Biochemist: The target is a DUF305 domain-containing protein from an unclassified Rhizobium, possibly just one domain of it: MSNSKVFLAATVVWTSWSFAGEHHHKREPTTQDSVAVNGWLDETNAAMEKMMAQMAVRHTGDVDRDFVAMMAPHHQGAIDMALVYLRFGKNEPLRRLAQEIIVTQGQEIVSMKRAVGDVPPPAPPLGAR

The starting binder is a nanobody: QVQLQESGGGLVQPGGSLRLSCSASGSIGTIYLMGWYRQALGKQRELVANILDDGGAYYIDSVKGRFTISRDNAKNMVYLQMNSLKPEDTAVYFCNALIKDSEISYVFYLYWGQGTQVTVSS

Modelled complex:
């Protein structure tokens, strides 16, 4: 009689991995290059840390509310990172995707909060997508 | 509600110039990003240029060096100066804006103008 008691402590390990570019040191960047890269790294790290901290929720036993409590900050993190990308990113398809991510995931946060009985925001303004 | 209105389109010969303008009016919160898209007959709408509230600008490769996007935050205006125009630039040009909801920090809206025709022909 062999029972393997492998309990998944599914702790999302917050890694200290950042986009800090050991890969950027090949040449001395200009002052403008350094400001842009530092801004990208600082803002991306801040968004990631906020998201991970807010996603570390305890289970209450209400699966629906636990899902929203975890997924809303996940979506906020994606929005925050996409906003940062629009300040620094130079790839045209990724800039279009970032705008779509921001709009769509914001609406998904509204929808999931509404689904569990939270007060919904006002209707979108006329002419919005 | 927000309304976007383009102006400045028209007919021009190859090598000519046009300046497009777009005004945003209504109950305007923070406009994070304003931009220009274009749609040629039978083609999909494509990004041309956009500009952040701090003036950071992006251009697609086919217009770099010929087009300049600029923004007047006080007037909620975005401009597209189009120089050295080519027949391939012929399209309807649309203004858009990514605007943060005034009450809910994670909600953004994407507004579109009605478009202005640019025709480059000899």
């Amino acid at each position: 009689m062999s029972n393997s008691k492998v309990f998944l402590a599914a702790t999302v390990v917050w890694t200290s991995w950042s986009f800090a570019g050991e890969h950027h040191h090949k040449r001395e960047p200009t002052t403008q290059d350094s400001v842009a890269v530092n801004g990208w790294l600082d803002e991306t790290n801040a968004a990631m840390e906020k998201m991970m901290a807010q996603m570390a929720v305890r289970h209450t036993g209400d699966v629906d509310r636990d899902f929203v409590a975890m997924m809303a900050p996940h979506h906020q993190g994606a929005i925050d990172m996409a906003l940062v990308y629009l300040r620094f990113g130079k790839n045209e398809p990724l800039r279009r995707l970032a705008q779509e991510i921001i709009v769509t995931q914001g609406q998904e946060i509204v929808s999931m909060k509404r689904a569990v009985g939270d007060v919904p925001p006002p209707a979108p303004p006329l002419g919005a997508r | 509600q927000v309304q976007l209105q383009e102006s400045g389109g028209g007919l021009v010969q190859p090598g000519g110039s046009l300046r497009l303008s777009c005004s945003a009016s209504g109950s305007i919160g923070t406009i994070y990003l304003m931009g220009w898209y274009r749609q040629a007959l039978g083609k999909q709408r494509e990004l041309v240029a956009n500009i952040l509230d701090d003036g950071g600008a992006y251009y697609i490769d086919s217009v770099k060096g010929r087009f300049t996007i600029s923004r007047d935050n006080a007037k909620n205006m975005v401009y597209l100066q189009m120089n050295s125009l080519k027949p391939e630039d012929t399209a309807v040009y649309f203004c858009n804006a990514l605007i943060k909801d005034s009450e809910i920090s994670y909600v953004f809206y994407l507004y579109w103008g009605q478009g202005t025709q640019v025709t480059v022909s000899s």

Where does it sit?

Structural biologist: Against a helical surface running from target Gln76 to Lys113, including a loop around Lys90, and against the target's tail, Pro124 to Arg129. Numbering is sequential along each chain, with no antibody scheme. All structures and binding effects here are predictions, not measurements.

Biochemist: How do the binder substitutions Tyr32Phe and Gly56Ser affect recognition of the target?

Structural biologist: Predicted recognition improves, and this design becomes the parent for further substitutions. In CDR1, Phe32 gives up tyrosine's hydrogen bond to the target's Leu83 backbone, still contacts Leu83 and Leu86, and adds Arg87. CDR2 position 56 makes no lasting contact either way. Better ring packing is plausible, but neither change is isolated.

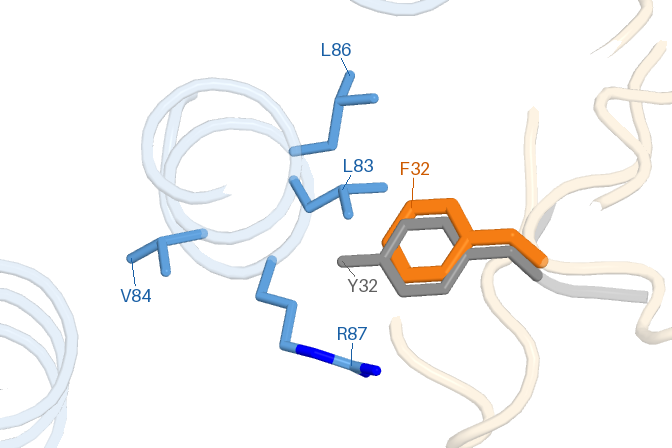
Tyr32Phe beside target Leu83, Leu86 and Arg87, with the old side chain gray, the new orange and target residues blue. These views use one predicted model apiece and draw its polar contacts as dashes; the text follows the consensus of the predictions, so the two can differ.

Biochemist: Are Leu52Pro and Val107Tyr expected to enhance or reduce affinity?

Structural biologist: They are expected to reduce it greatly, and no reliable pose emerges. In the parent, CDR2 Leu52 rests on target Leu86 and Arg87, while CDR3 Val107 grazes target Gly106, Gln107 and Val110. Proline may distort its loop, or tyrosine may be too bulky.

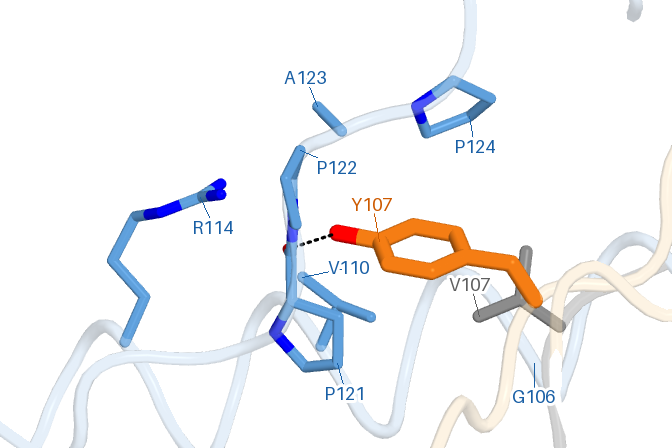
Val107Tyr near target Gly106, Val110 and Arg114.

Biochemist: Do Tyr58Phe and Val107Gln undermine what the parent does well?

Structural biologist: Yes, predicted binding falls sharply. In CDR2, Phe58 keeps tyrosine's contacts with target Lys90, Glu92 and Arg95. Gln107 settles against target Gly106 and Val110, and binder Leu98 gains Ile102, but binder Tyr106 leaves Ile109 and Lys113. That suggests a costly CDR3 rearrangement.

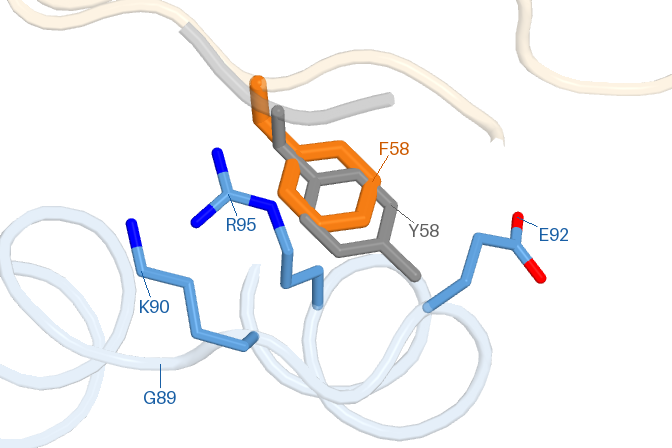
Tyr58Phe beside target Lys90, Glu92 and Arg95.

Biochemist: What do Phe32Tyr and Phe108Tyr do to recognition?

Structural biologist: It suffers badly in the model, and the pose changes. Tyr32 keeps only target Leu83. In CDR3, position 108 leaves target Leu83 and Ile102 for Gln76, Ile79 and Asp80. Its new hydrogen bonds there apparently cannot make up for the lost packing.

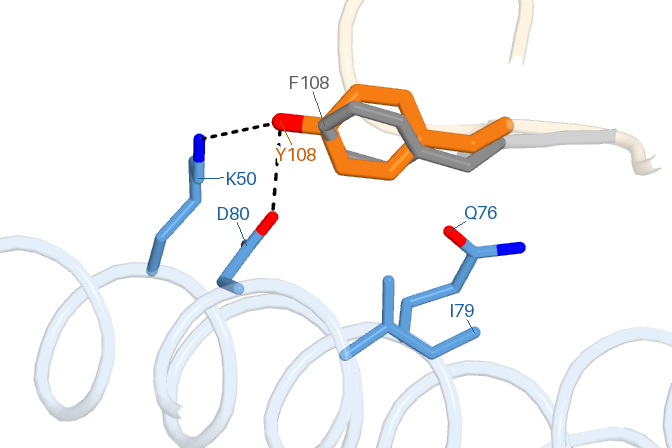
Phe108Tyr near target Gln76, Ile79 and Asp80, with the old binder laid onto the new pose.

Biochemist: Should Phe32Leu with Asn96Asp raise or lower affinity?

Structural biologist: Neither is expected, so the parent stays. The smaller Leu32 holds target Leu83 but loses Leu86 and Arg87, and binder position 96 only brushes Gln99 before and after. Binder Asp53 also loses its salt bridge to Arg87. The contacts don't explain why these losses are tolerated.

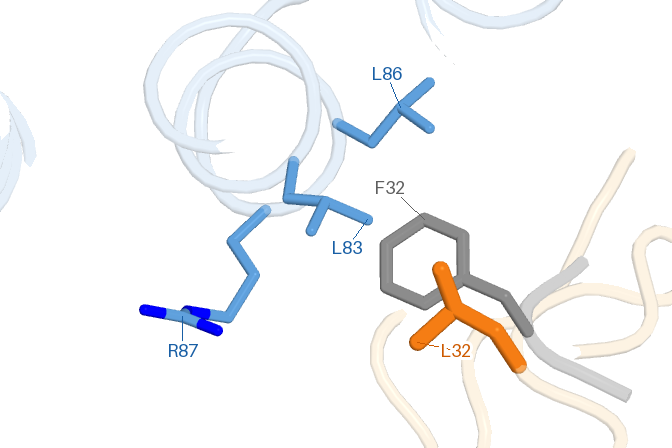
Phe32Leu beside target Leu83, Leu86 and Arg87.

Biochemist: Do Asp54Gly and Phe108Leu undercut the parent?

Structural biologist: Yes, severely, by prediction, and the binder cannot be placed with confidence. Glycine removes the carboxylate that paired with target Arg87, and leucine replaces the ring that lay on target Leu83 and Ile102. Either loss could be responsible.

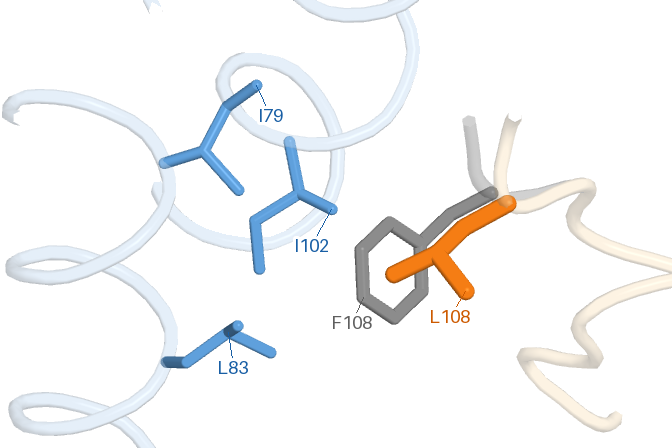
Phe108Leu laid onto the earlier pose, near target Ile79, Leu83 and Ile102.

Biochemist: How does recognition respond to Leu52Thr and Leu110Gln?

Structural biologist: It is predicted to improve, making this design the new parent. Thr52 keeps leucine's contacts with target Leu86 and Arg87. Binder Asp54 and Ser56 now lean on Arg87, and Ser56 hydrogen-bonds to its backbone. Where Leu110 skimmed target Gln99 and Val103, Gln110 hydrogen-bonds to Gln99 and restores the starting design's backbone bond to Arg129. The smaller threonine may let CDR2 close in, and glutamine offers a polar partner, but their contributions can't be separated.

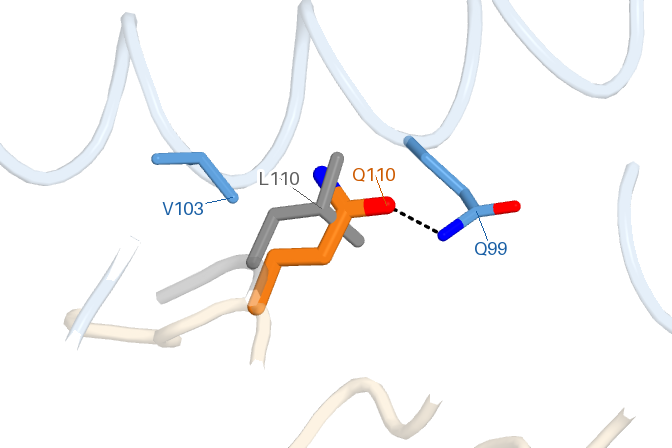
Leu110Gln beside target Gln99 and Val103.

Biochemist: Would Tyr58Phe with Phe108Tyr be affinity-enhancing or affinity-reducing?

Structural biologist: It is expected to be neither, and the parent stays. Phe58 still meets target Lys90, Glu92 and Arg95, and Tyr108 keeps this parent's contacts with target Ile79, Leu83 and Ile102. Binder Gln110 adds a hydrogen bond to Glu100. In this setting, the rings seem to matter more than their hydroxyls.

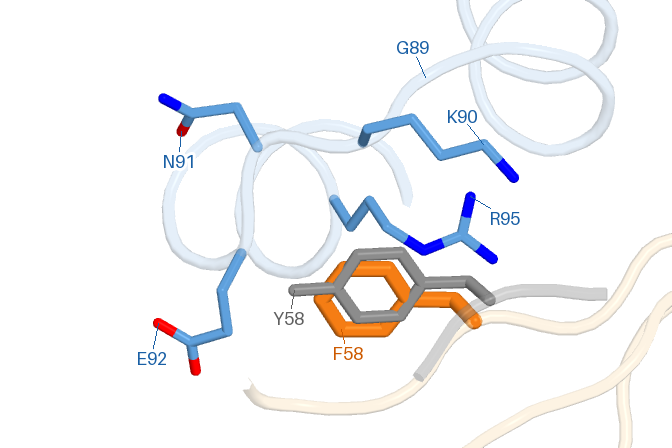
Tyr58Phe near target Lys90, Asn91, Glu92 and Arg95.

Biochemist: Do Leu33Arg and Tyr111Ile undermine the parent's strengths?

Structural biologist: Yes, modelled binding is far worse, with no dependable pose. Binder Leu33 had rested on target Leu86 and Gln99, and binder Tyr111 on Gly127 and Ala128 in the tail. Arginine may put charge in a partly nonpolar spot, while isoleucine lacks a flat ring to lay against the tail.

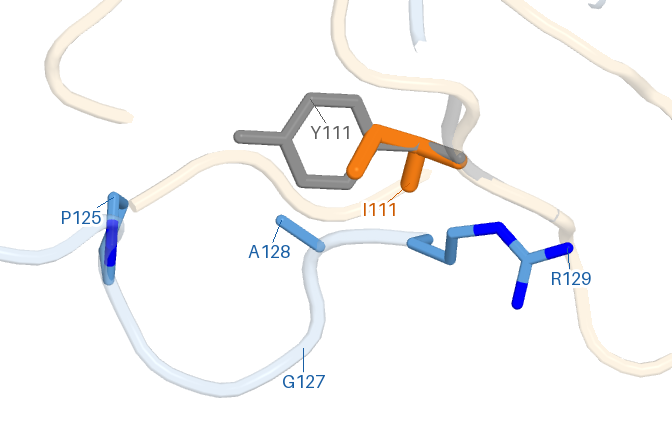
Tyr111Ile laid onto the earlier pose, near target Pro125, Gly127 and Ala128.

Biochemist: What effect do Leu33Glu and Phe108Ile have on recognition?

Structural biologist: Predicted recognition suffers greatly. Glu33 forms a salt bridge with target Arg95 and a hydrogen bond with Gln99, but leaves Leu86. Ile108 keeps target Leu83 and Ile102 without reaching Ile79, and binder Leu98 loses Ile102. The polar gains probably don't repay the hydrophobic losses.

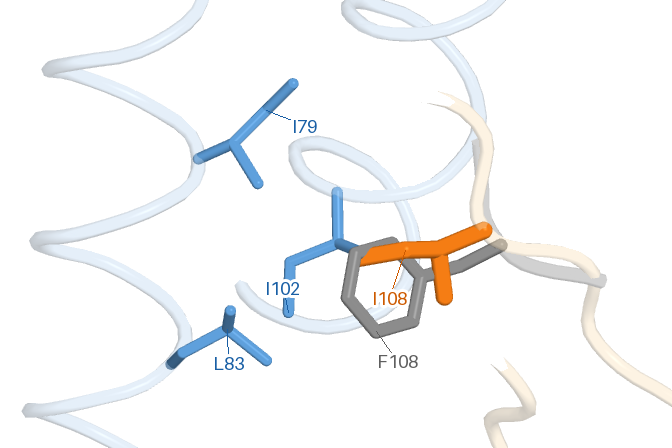
Phe108Ile beside target Ile79, Leu83 and Ile102.

Biochemist: Is affinity expected to rise or fall with Phe32His and Tyr58Glu?

Structural biologist: It is expected to fall steeply. His32 retains just a glancing contact with target Leu83, and binder Asp53 loses its salt bridge to Arg87. Glu58 keeps target Lys90 and Arg95 but loses Glu92, perhaps through charge repulsion. New packing by binder Leu47, Ile60 and Leu98 does not rescue the design.

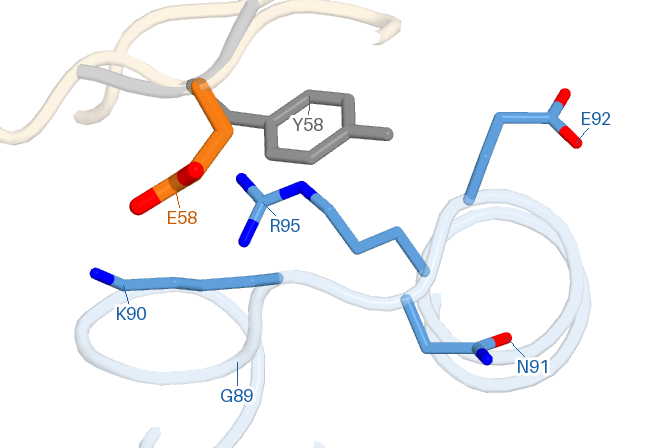
Tyr58Glu beside target Lys90, Glu92 and Arg95.

Biochemist: Do Leu33Gln and Tyr106His compromise the parent?

Structural biologist: Yes, predicted binding is worse, though less drastically. His106 touches target Ile109 as tyrosine did. Gln33 trades packing on target Leu86 and Gln99 for hydrogen bonds to Arg95 and Gln99, again suggesting that this position prefers a nonpolar side chain.

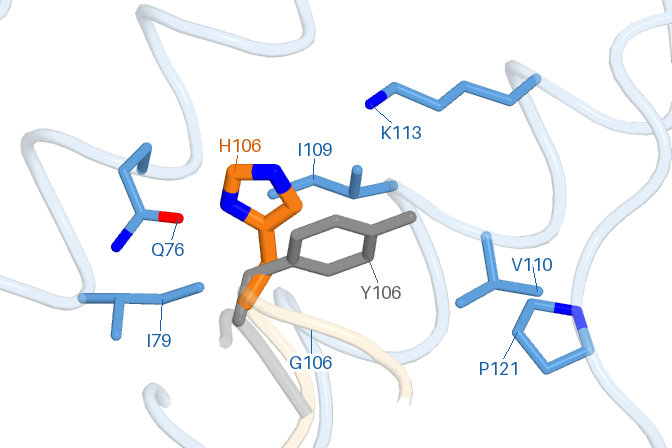
Tyr106His near target Ile109, Val110 and Lys113.

Biochemist: How is recognition affected by Tyr58Leu and Tyr109Glu?

Structural biologist: It suffers heavily in the prediction. Leu58 keeps the ring's partners and adds target Asn91. Tyr109 had covered target Pro124, Pro125 and Ala128, whereas Glu109 hardly reaches the tail. Binder Gln110 and Tyr111 also lose Arg129 and Ala128, respectively. Aromatic rings stack well on prolines, so a loosened tail is one likely cause.

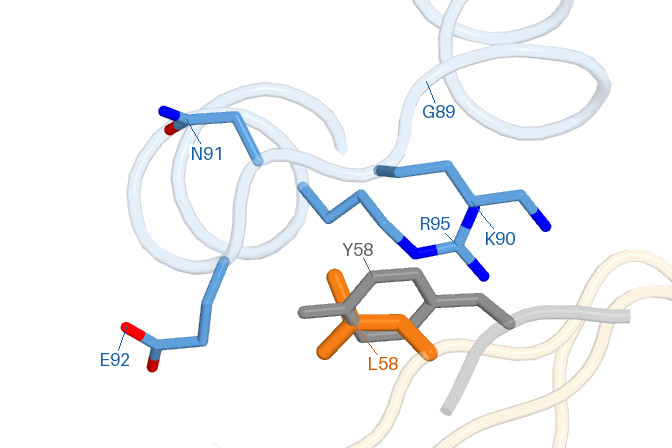
Tyr58Leu beside target Lys90, Asn91, Glu92 and Arg95.

Biochemist: Should Asp53Asn and Tyr58Asp enhance or reduce affinity?

Structural biologist: A large reduction is expected. Neutral Asn53 loses the salt bridge to target Arg87, and Asp58 swaps broad packing for a salt bridge to target Arg95. The pose shifts, and binder Tyr109 loses Pro125. An earlier design tolerated losing the Asp53 bridge, which casts suspicion on the missing ring.

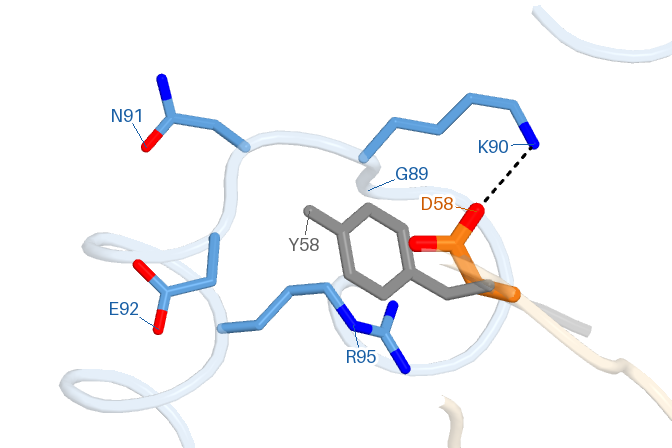
Tyr58Asp near target Lys90, Glu92 and Arg95.

Biochemist: Do Ser56Arg and Tyr58Phe undermine the parent?

Structural biologist: No, the design is predicted to keep pace, without replacing it. Arg56 gives up the hydrogen bond to the target's Arg87 backbone but lies against Arg87 and Phe88, possibly an even trade. Phe58 again preserves the ring contacts, while some packing against the tail is lost.

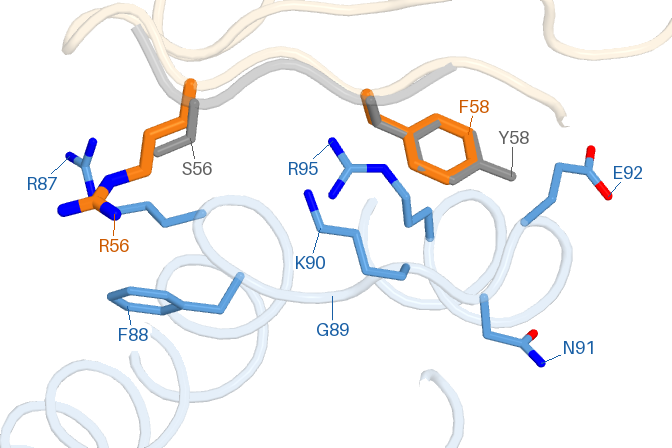
Tyr58Phe and Ser56Arg near target Arg87, Phe88, Lys90, Glu92 and Arg95.

Biochemist: What happens to recognition with Tyr58Leu and Leu98Ala?

Structural biologist: Computed recognition is far poorer, and the pose is uncertain. Alanine is probably too short to reach target Ile102 as Leu98 did, and leucine may be a poor substitute for the ring against target Lys90, Glu92 and Arg95.

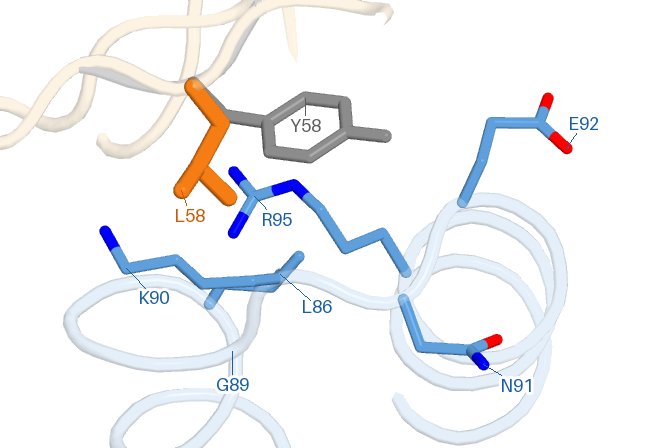
Tyr58Leu laid onto the earlier pose, near target Lys90, Glu92 and Arg95.

Biochemist: Are Thr52Glu and Ser56Lys expected to strengthen or weaken binding?

Structural biologist: They are expected to weaken it greatly. Glu52 keeps target Arg87 but loses Leu86, and Lys56 retains only the hydrogen bond to Arg87's backbone. That arginine also loses packing from binder Phe32 and Asp54 and its salt bridge with Asp53. Despite gains at target Glu92 and Arg96, the longer, charged side chains seem to disrupt the fit around Arg87.

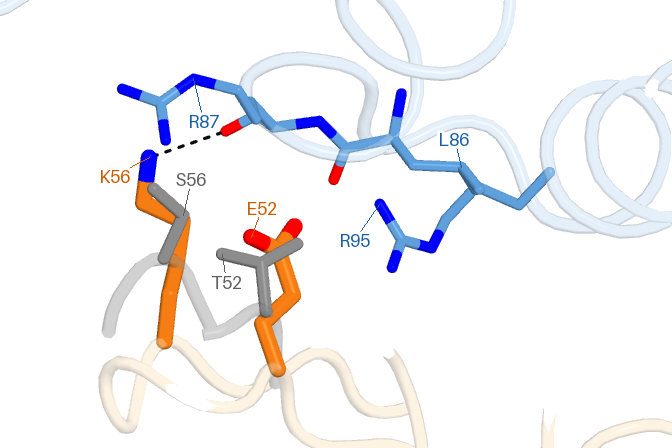
Thr52Glu and Ser56Lys near target Leu86, Arg87 and Arg95.

Biochemist: Which design is best overall?

Structural biologist: The one carrying Tyr32Phe, Leu52Thr, Gly56Ser and Leu110Gln. It is predicted to bind far better than the start, with a confidently modelled interface. Its sequence is: QVQLQESGGGLVQPGGSLRLSCSASGSIGTIFLMGWYRQALGKQRELVANITDDGSAYYIDSVKGRFTISRDNAKNMVYLQMNSLKPEDTAVYFCNALIKDSEISYVFYQYWGQGTQVTVSS

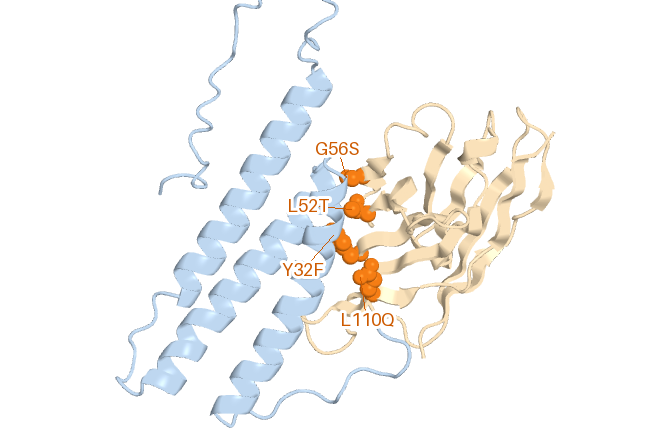
The final complex, with the target pale blue, the binder pale orange and side chains that differ from the start as orange spheres.

Biochemist: So what does this target want from a binder?

Structural biologist: The substitutions came in pairs, so individual preferences are inferences. The predictions favor nonpolar side chains at binder Phe32, Leu33 and Leu98, and a ring at 108, together covering target Ile79, Leu83, Leu86 and Ile102. They favor compact polar residues around target Arg87, namely binder Thr52 and Ser56, with Asp53 and Asp54 supplying salt bridges, although arginine is tolerated at 56.

Binder position 58 does best with tyrosine or phenylalanine against target Lys90, Glu92 and Arg95. Binder Tyr109 and Tyr111 offer rings to the tail, while Gln110 between them links target Gln99 and Arg129.

The predictions disfavor designs with polar or charged residues at binder position 33, proline or glutamate at 52, larger side chains at 107, or no ring at 58, 108, 109 or 111. Above all, they favor adding hydrogen bonds while keeping the existing packing intact.